Substitutions in a minibinder against glycine cleavage system H protein

The target was glycine cleavage system H protein from Mycoplasmopsis.

Target sequence: MKKLIGKFTLEYLDDKYEYVLRLTPDAQDELISIKELKILVKENSVYSTDELFMIIHTAKEEKEFKMPIKASIIKINNSILAKPSLISSVYDDENWIATLKDINKEEYDKLDEFAMWDRYQSLIS

Starting binder sequence: RRLLKLEVIASEEELEEKIEEYFEKLYEEVKGEKGPVPLYMGIKKVFNPETGKDDYHLTFMARFAR

All structures and changes in binding described here were computed from modelled interfaces, not measured.

Mutant 1. R1H, at the binder's N-terminus, was predicted to be harmless. The arginine had no stable partner, and the histidine only grazed target D29. Binder E24 gained a salt bridge to target R119, without apparent benefit. The starting design remained the template, the best design so far and the basis for the next mutant.

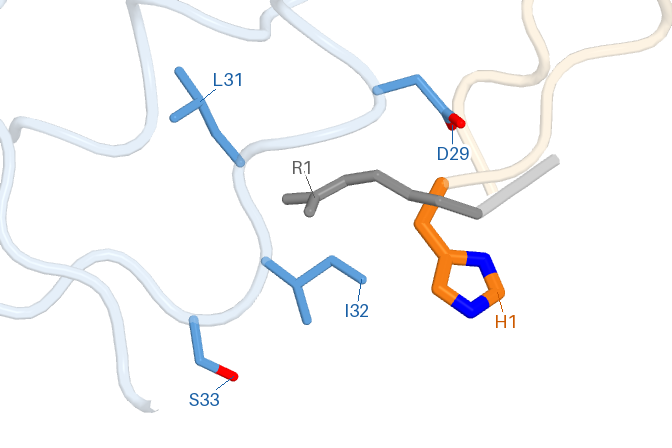
R1H near target D29, L31, I32 and S33, with the old side chain gray, the new one orange and target residues blue. These views use one predicted model apiece and draw its polar contacts as dashes; the text counts only contacts that most of the models share.

Mutant 2. L39M, in the binder's second strand, left predicted affinity essentially unchanged. Both residues made a backbone hydrogen bond with target W117. The flexible methionine also packed against target W117 and R119, while binder A65 lost contact with target V90. The substitution was not kept.

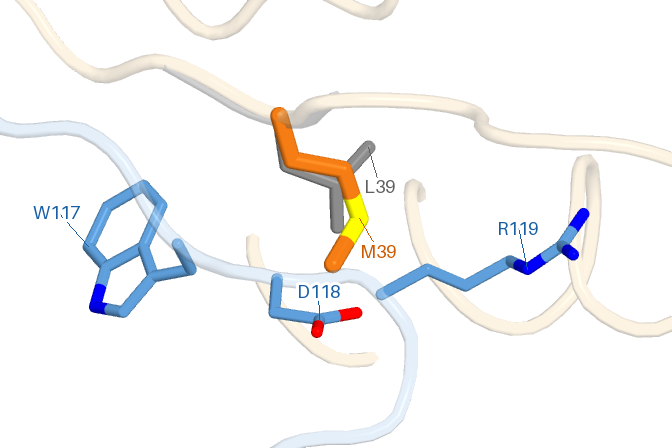
L39M beside target W117, D118 and R119.

Mutant 3. I43Q, further along that strand, came out ahead in the prediction and became the template. The backbone hydrogen bond to target E113 persisted, and binder M61 lost its packing on target F114. A polar amide may suit the neighborhood of a glutamate better than isoleucine does, but no new contact explained the gain.

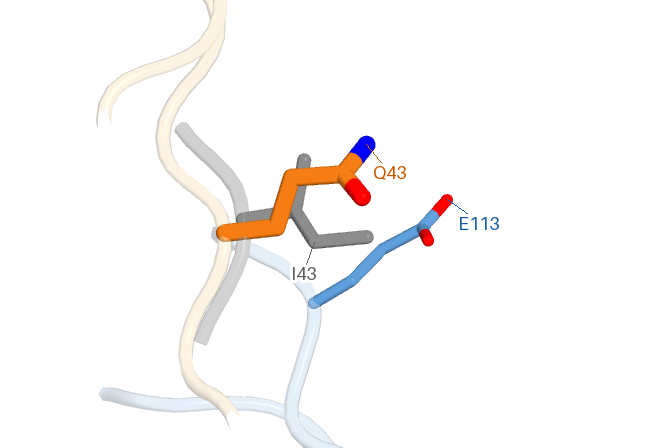
I43Q beside target E113.

Mutant 4. F23I in the first helix and V37F in the following loop were together predicted to be very harmful. No reliable binding arrangement emerged. Binder F23 had packed against target W117, whereas V37 had no regular partner. Losing an aromatic contact or crowding the loop could each have been responsible. The template stayed.

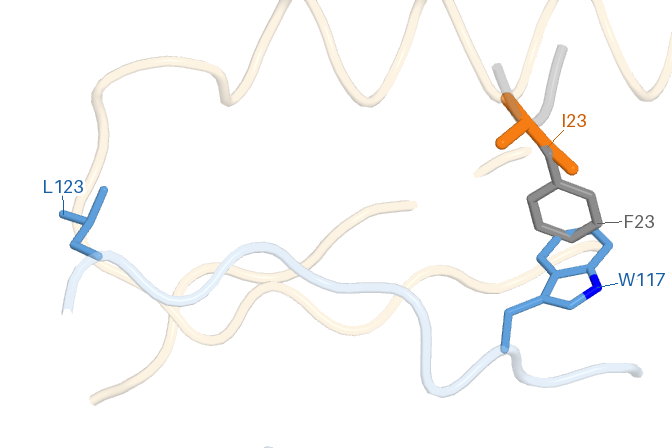
F23I with target W117 and L123.

Mutant 5. With Y27W, also in the first helix, predicted affinity was lower. The tyrosine had rested on target Y120, and the tryptophan lay against target R119 instead. The larger ring may have fitted poorly where the two tyrosines had met, and Y27 was retained.

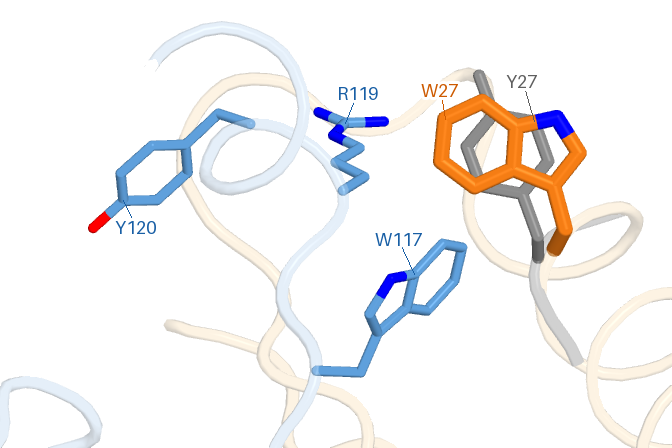
Y27W among target W117, R119 and Y120.

Mutant 6. R2D near the N-terminus, combined with I19L in the first helix, was expected to hurt badly. Binder R2 had formed a salt bridge with target D29, which the like-charged aspartate barely reached. Position 19 went from no steady contact to brushing target W117. The binder shifted, bringing its F23, L26 and Y27 against target Y120, W117 and I124, respectively. Charge reversal was a plausible but unisolated cause, and both substitutions were dropped.

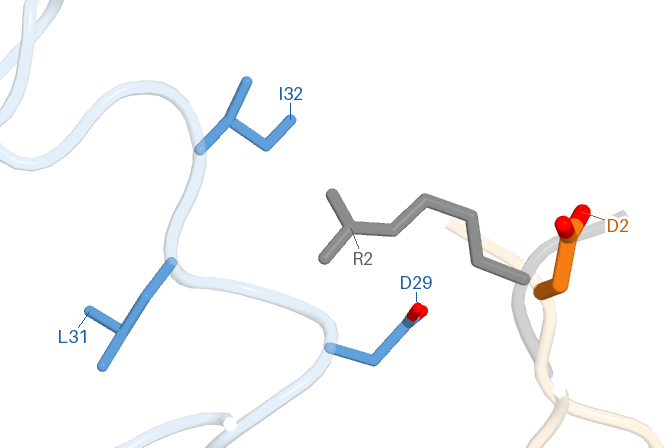
R2D near target D29, L31 and I32.

Mutant 7. Y40W in the second strand and R63Y in the third came out far behind in the prediction and were discarded. The complex could no longer be modelled with confidence. Binder Y40 had packed against target P25, F114 and M116. Binder R63 had lain against target P25 and Q28, hydrogen bonding to Q28 and the backbone of S88. Tyrosine probably could not replace arginine's multiple hydrogen bond donors, and tryptophan may have been too bulky.

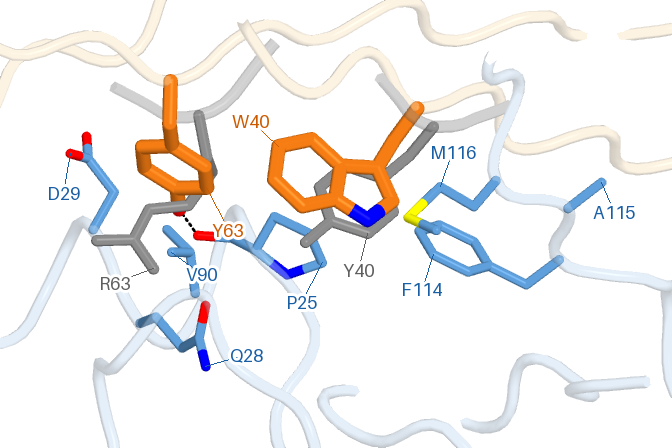
Y40W and R63Y with target P25, Q28, V90, F114 and M116.

Mutant 8. Predicted affinity was much lower with P36M and P38G, in the loop before the second strand. The prolines had packed on target Y91 and V90, respectively. Methionine met target L123 instead, and glycine barely reached target I124. Binder V37 took up contact with target V90 and the helix gained contacts, but binder R63 and A65 lost packing. Removing two rigid residues may have loosened the loop. Neither change was kept.

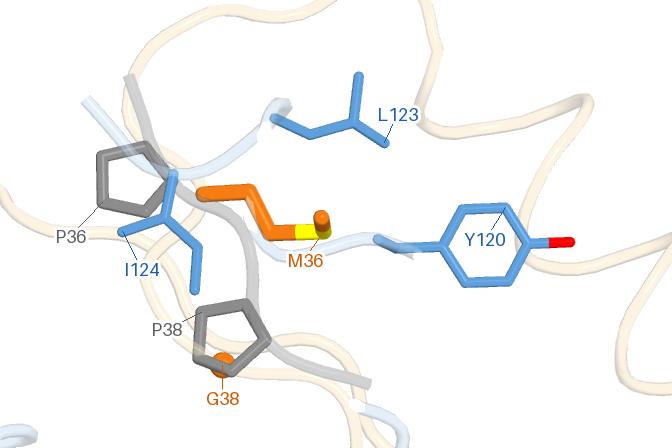
P36M and P38G near target Y120, L123 and I124, with the old binder laid onto the new pose.

Mutant 9. F64L, in the C-terminal loop, was predicted to be harmful and was rejected. The phenylalanine had only skimmed target V90, and the leucine made no lasting contact. So small a loss hardly explained the result, though the ring may have supported the binder's own fold.

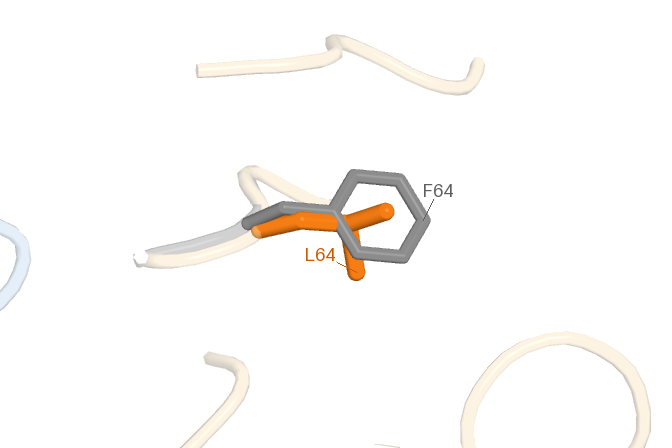
F64L, with no target residue close enough to be drawn.

Mutant 10. The adjacent strand substitutions Y40I and M41W were expected to hurt severely. No dependable pose was found. In the template, Y40 covered target P25, F114 and M116, and M41 shared a backbone hydrogen bond with target A115. Shrinking one side chain while enlarging its neighbor may have disrupted the strand pairing. The template was unchanged.

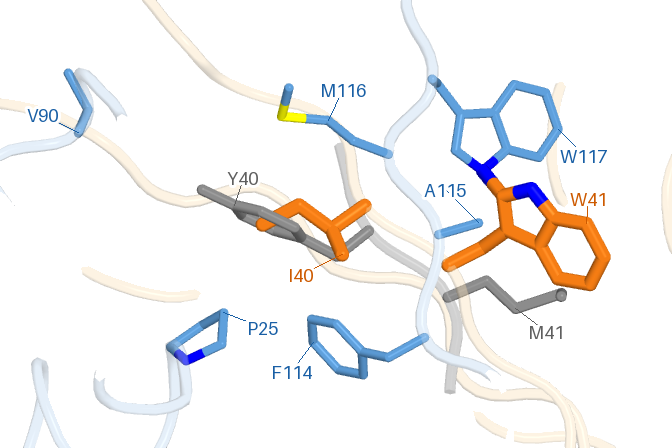
Y40I and M41W with target P25, F114, A115, M116 and W117.

Mutant 11. I19V and F23L, a helical turn apart, came out behind in the prediction. Position 19 had no steady target contact either way, and L23 still packed on target W117. Binder V30 and V37 gained contacts with target R119, yet the pair was not kept. Leucine may have covered the tryptophan less well than an aromatic ring, although valine could also have weakened the helix.

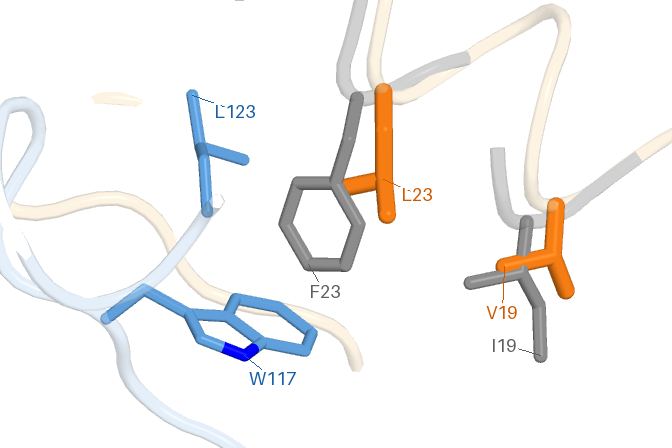
I19V and F23L with target W117 and L123.

Mutant 12. The loop substitutions G35S and V37I were predicted to be strongly harmful. Neither original residue had a steady partner, and of the new ones only serine grazed the target, at I124. Binder I19 and M61 even gained packing on target W117 and F114, respectively. The contacts did not account for the loss, but the loop may have needed glycine's backbone freedom. Both were dropped.

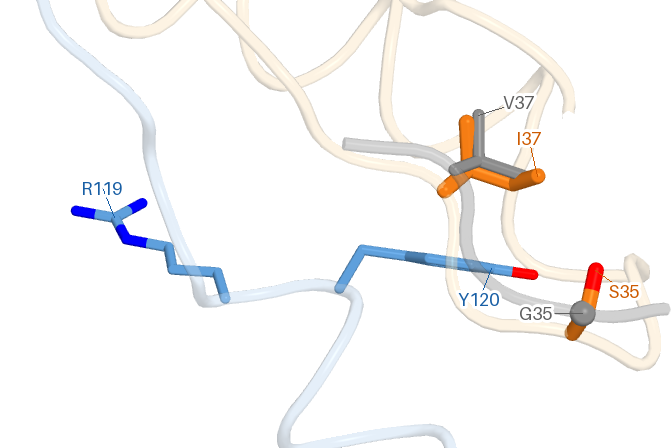
G35S and V37I near target R119 and Y120.

Mutant 13. F23W in the first helix, with G42A in the second strand, was predicted to be helpful. Tryptophan kept the contact with target W117 and offered a broader aromatic face. Where glycine had only brushed target L4, E113 and F114, alanine's methyl group packed on F114. Binder R2 also gained a hydrogen bond to the backbone of target D29. Either substitution could have helped, and both entered the template.

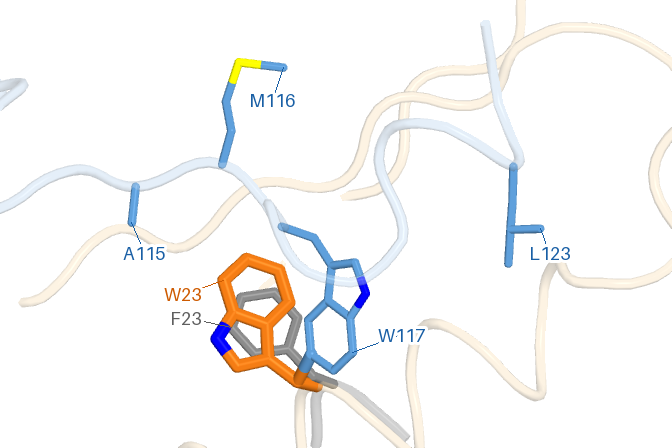
F23W with target A115, M116, W117 and L123.

Mutant 14. Predicted affinity was lower when the helix reversion W23F accompanied Q43R in the second strand. Arginine kept the backbone hydrogen bond to target E113 and added packing and a salt bridge there. Phenylalanine still met target W117, as binder E24 now did, but binder A42 lost target F114 and binder R2 lost its hydrogen bond. A new salt bridge thus did not guarantee a better design, and the template stood.

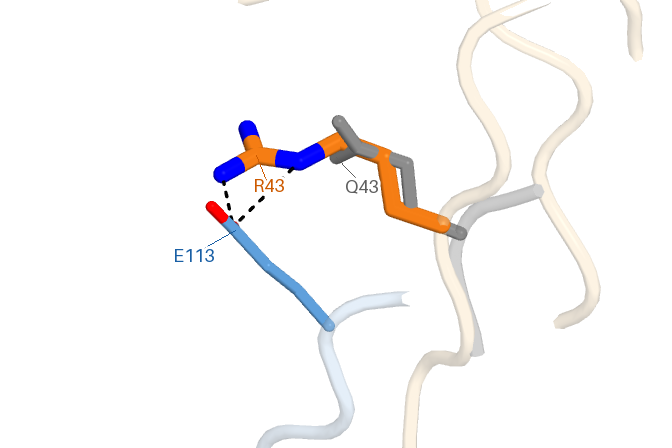
Q43R beside target E113.

Mutant 15. E24D in the first helix and V37A in the loop were expected to hurt, and were not adopted. The template's E24 formed a salt bridge with target R119, which aspartate, one carbon shorter, apparently could not reach. Alanine only grazed target I124, where valine had no steady partner. Binder R2 again lost its hydrogen bond.

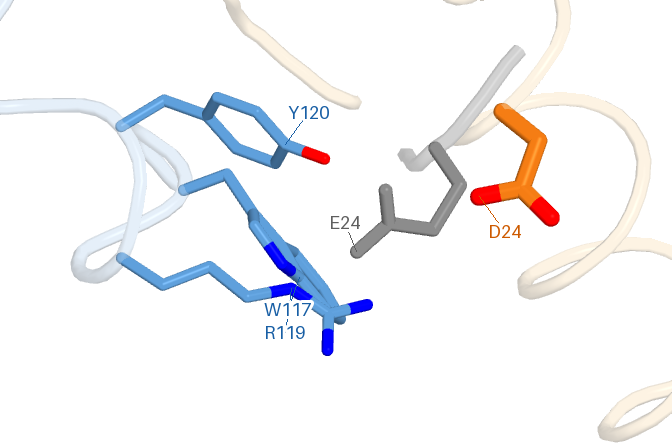
E24D with target W117, R119 and Y120.

Mutant 16. T59D in the third strand and R66N at the C-terminus came out ahead in the prediction and were carried forward. Neither original residue had a stable target contact, nor did the asparagine. The aspartate sat near the like-charged target D26, and binder R2 lost its salt bridge and hydrogen bond to target D29. Binder K45 gained a backbone hydrogen bond to target D112, perhaps extending the strand pairing, but the contacts otherwise left the gain unexplained.

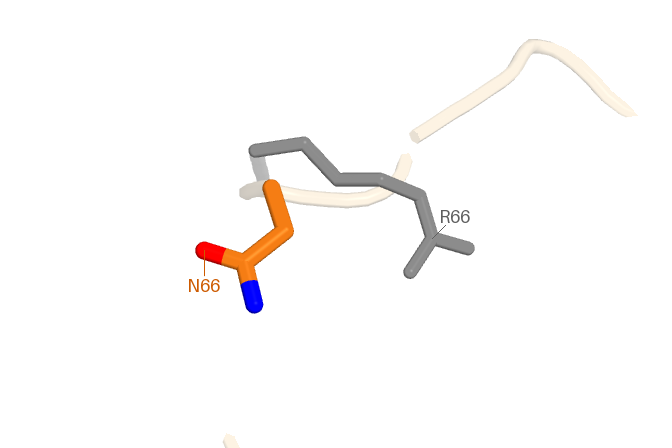
R66N, with no target residue close enough to be drawn.

Mutant 17. P36Y in the loop and K44R in the second strand were expected to help, and joined the template. Tyrosine packed on target V90 and Y91 as proline had, possibly covering more of that patch. Arginine kept lysine's contact with target L4 but lost the one with D112, and binder A65 left target V90. With no new partners, the source of the gain was uncertain.

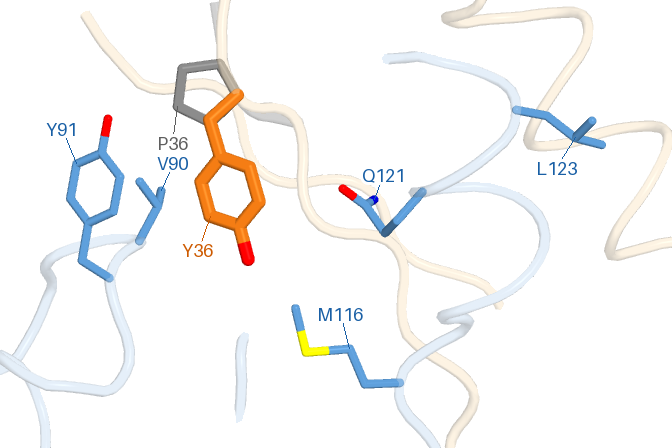
P36Y with target V90, Y91, M116 and L123.

Mutant 18. W23F in the helix, paired with Y40W in the second strand, gave much lower predicted affinity and was rejected. Both positions kept their partners, target W117 for the first and P25, F114 and M116 for the second, but the binder shifted. Its L3 lost target D26 and D29, and its K5 lost the salt bridge to D26, while its R1 and R44 picked up target D29 and D112, respectively. The bulkier ring at 40 may have displaced the sheet, though it was never tested alone.

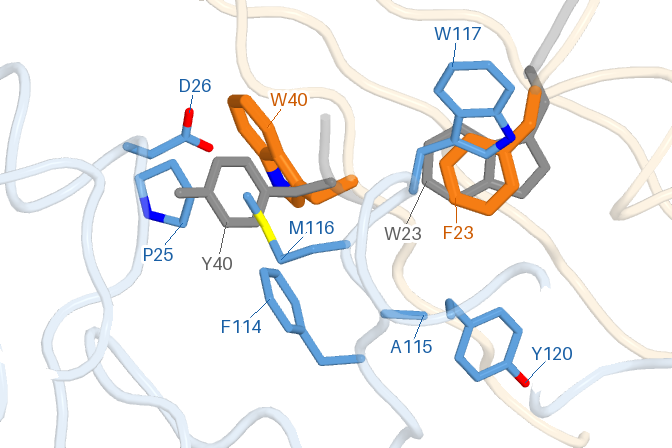
W23F and Y40W with target P25, D26, F114, M116 and W117.

The best design was mutant 17, which came out far ahead of the start in the prediction and had a confidently modelled interface. It carried F23W, P36Y, G42A, I43Q, K44R, T59D and R66N.

Final binder sequence: RRLLKLEVIASEEELEEKIEEYWEKLYEEVKGEKGYVPLYMAQRKVFNPETGKDDYHLDFMARFAN

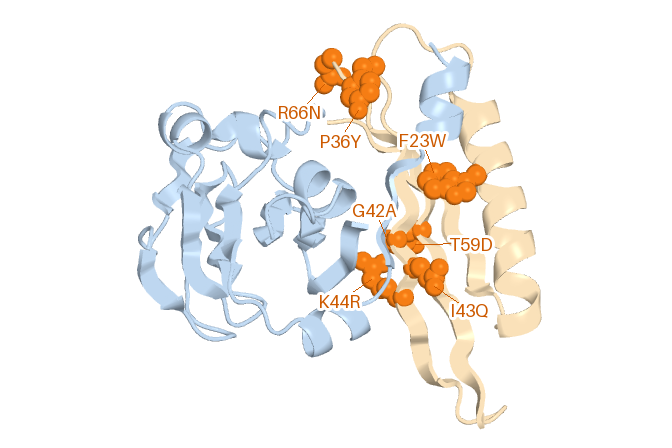
The final complex, with the target pale blue, the binder pale orange and side chains that differ from the start as orange spheres.

The predictions favored a binder strand paired with the target's own, with backbone hydrogen bonds from binder positions 39, 41, 43 and 45 to target W117, A115, E113 and D112. Along it, they favored tyrosine at 40 over target P25, F114 and M116, a small alanine at 42 against F114, and polar glutamine at 43. On the helix, they favored a large aromatic at 23 against target W117, tyrosine at 27 and a full-length glutamate at 24. Binder Y36 and P38 covered the target's V90 and Y91 patch, R63 supplied hydrogen bonds to target Q28 and S88, and L3 and K5 met target D26 through packing and a salt bridge, respectively.

The predictions argued against replacing Y40 or R63, shrinking the rings at 23 or 64, placing an acid at 2, and altering G35, V37 or P38. Most of this evidence came from paired substitutions, so the contribution of each position remained an inference.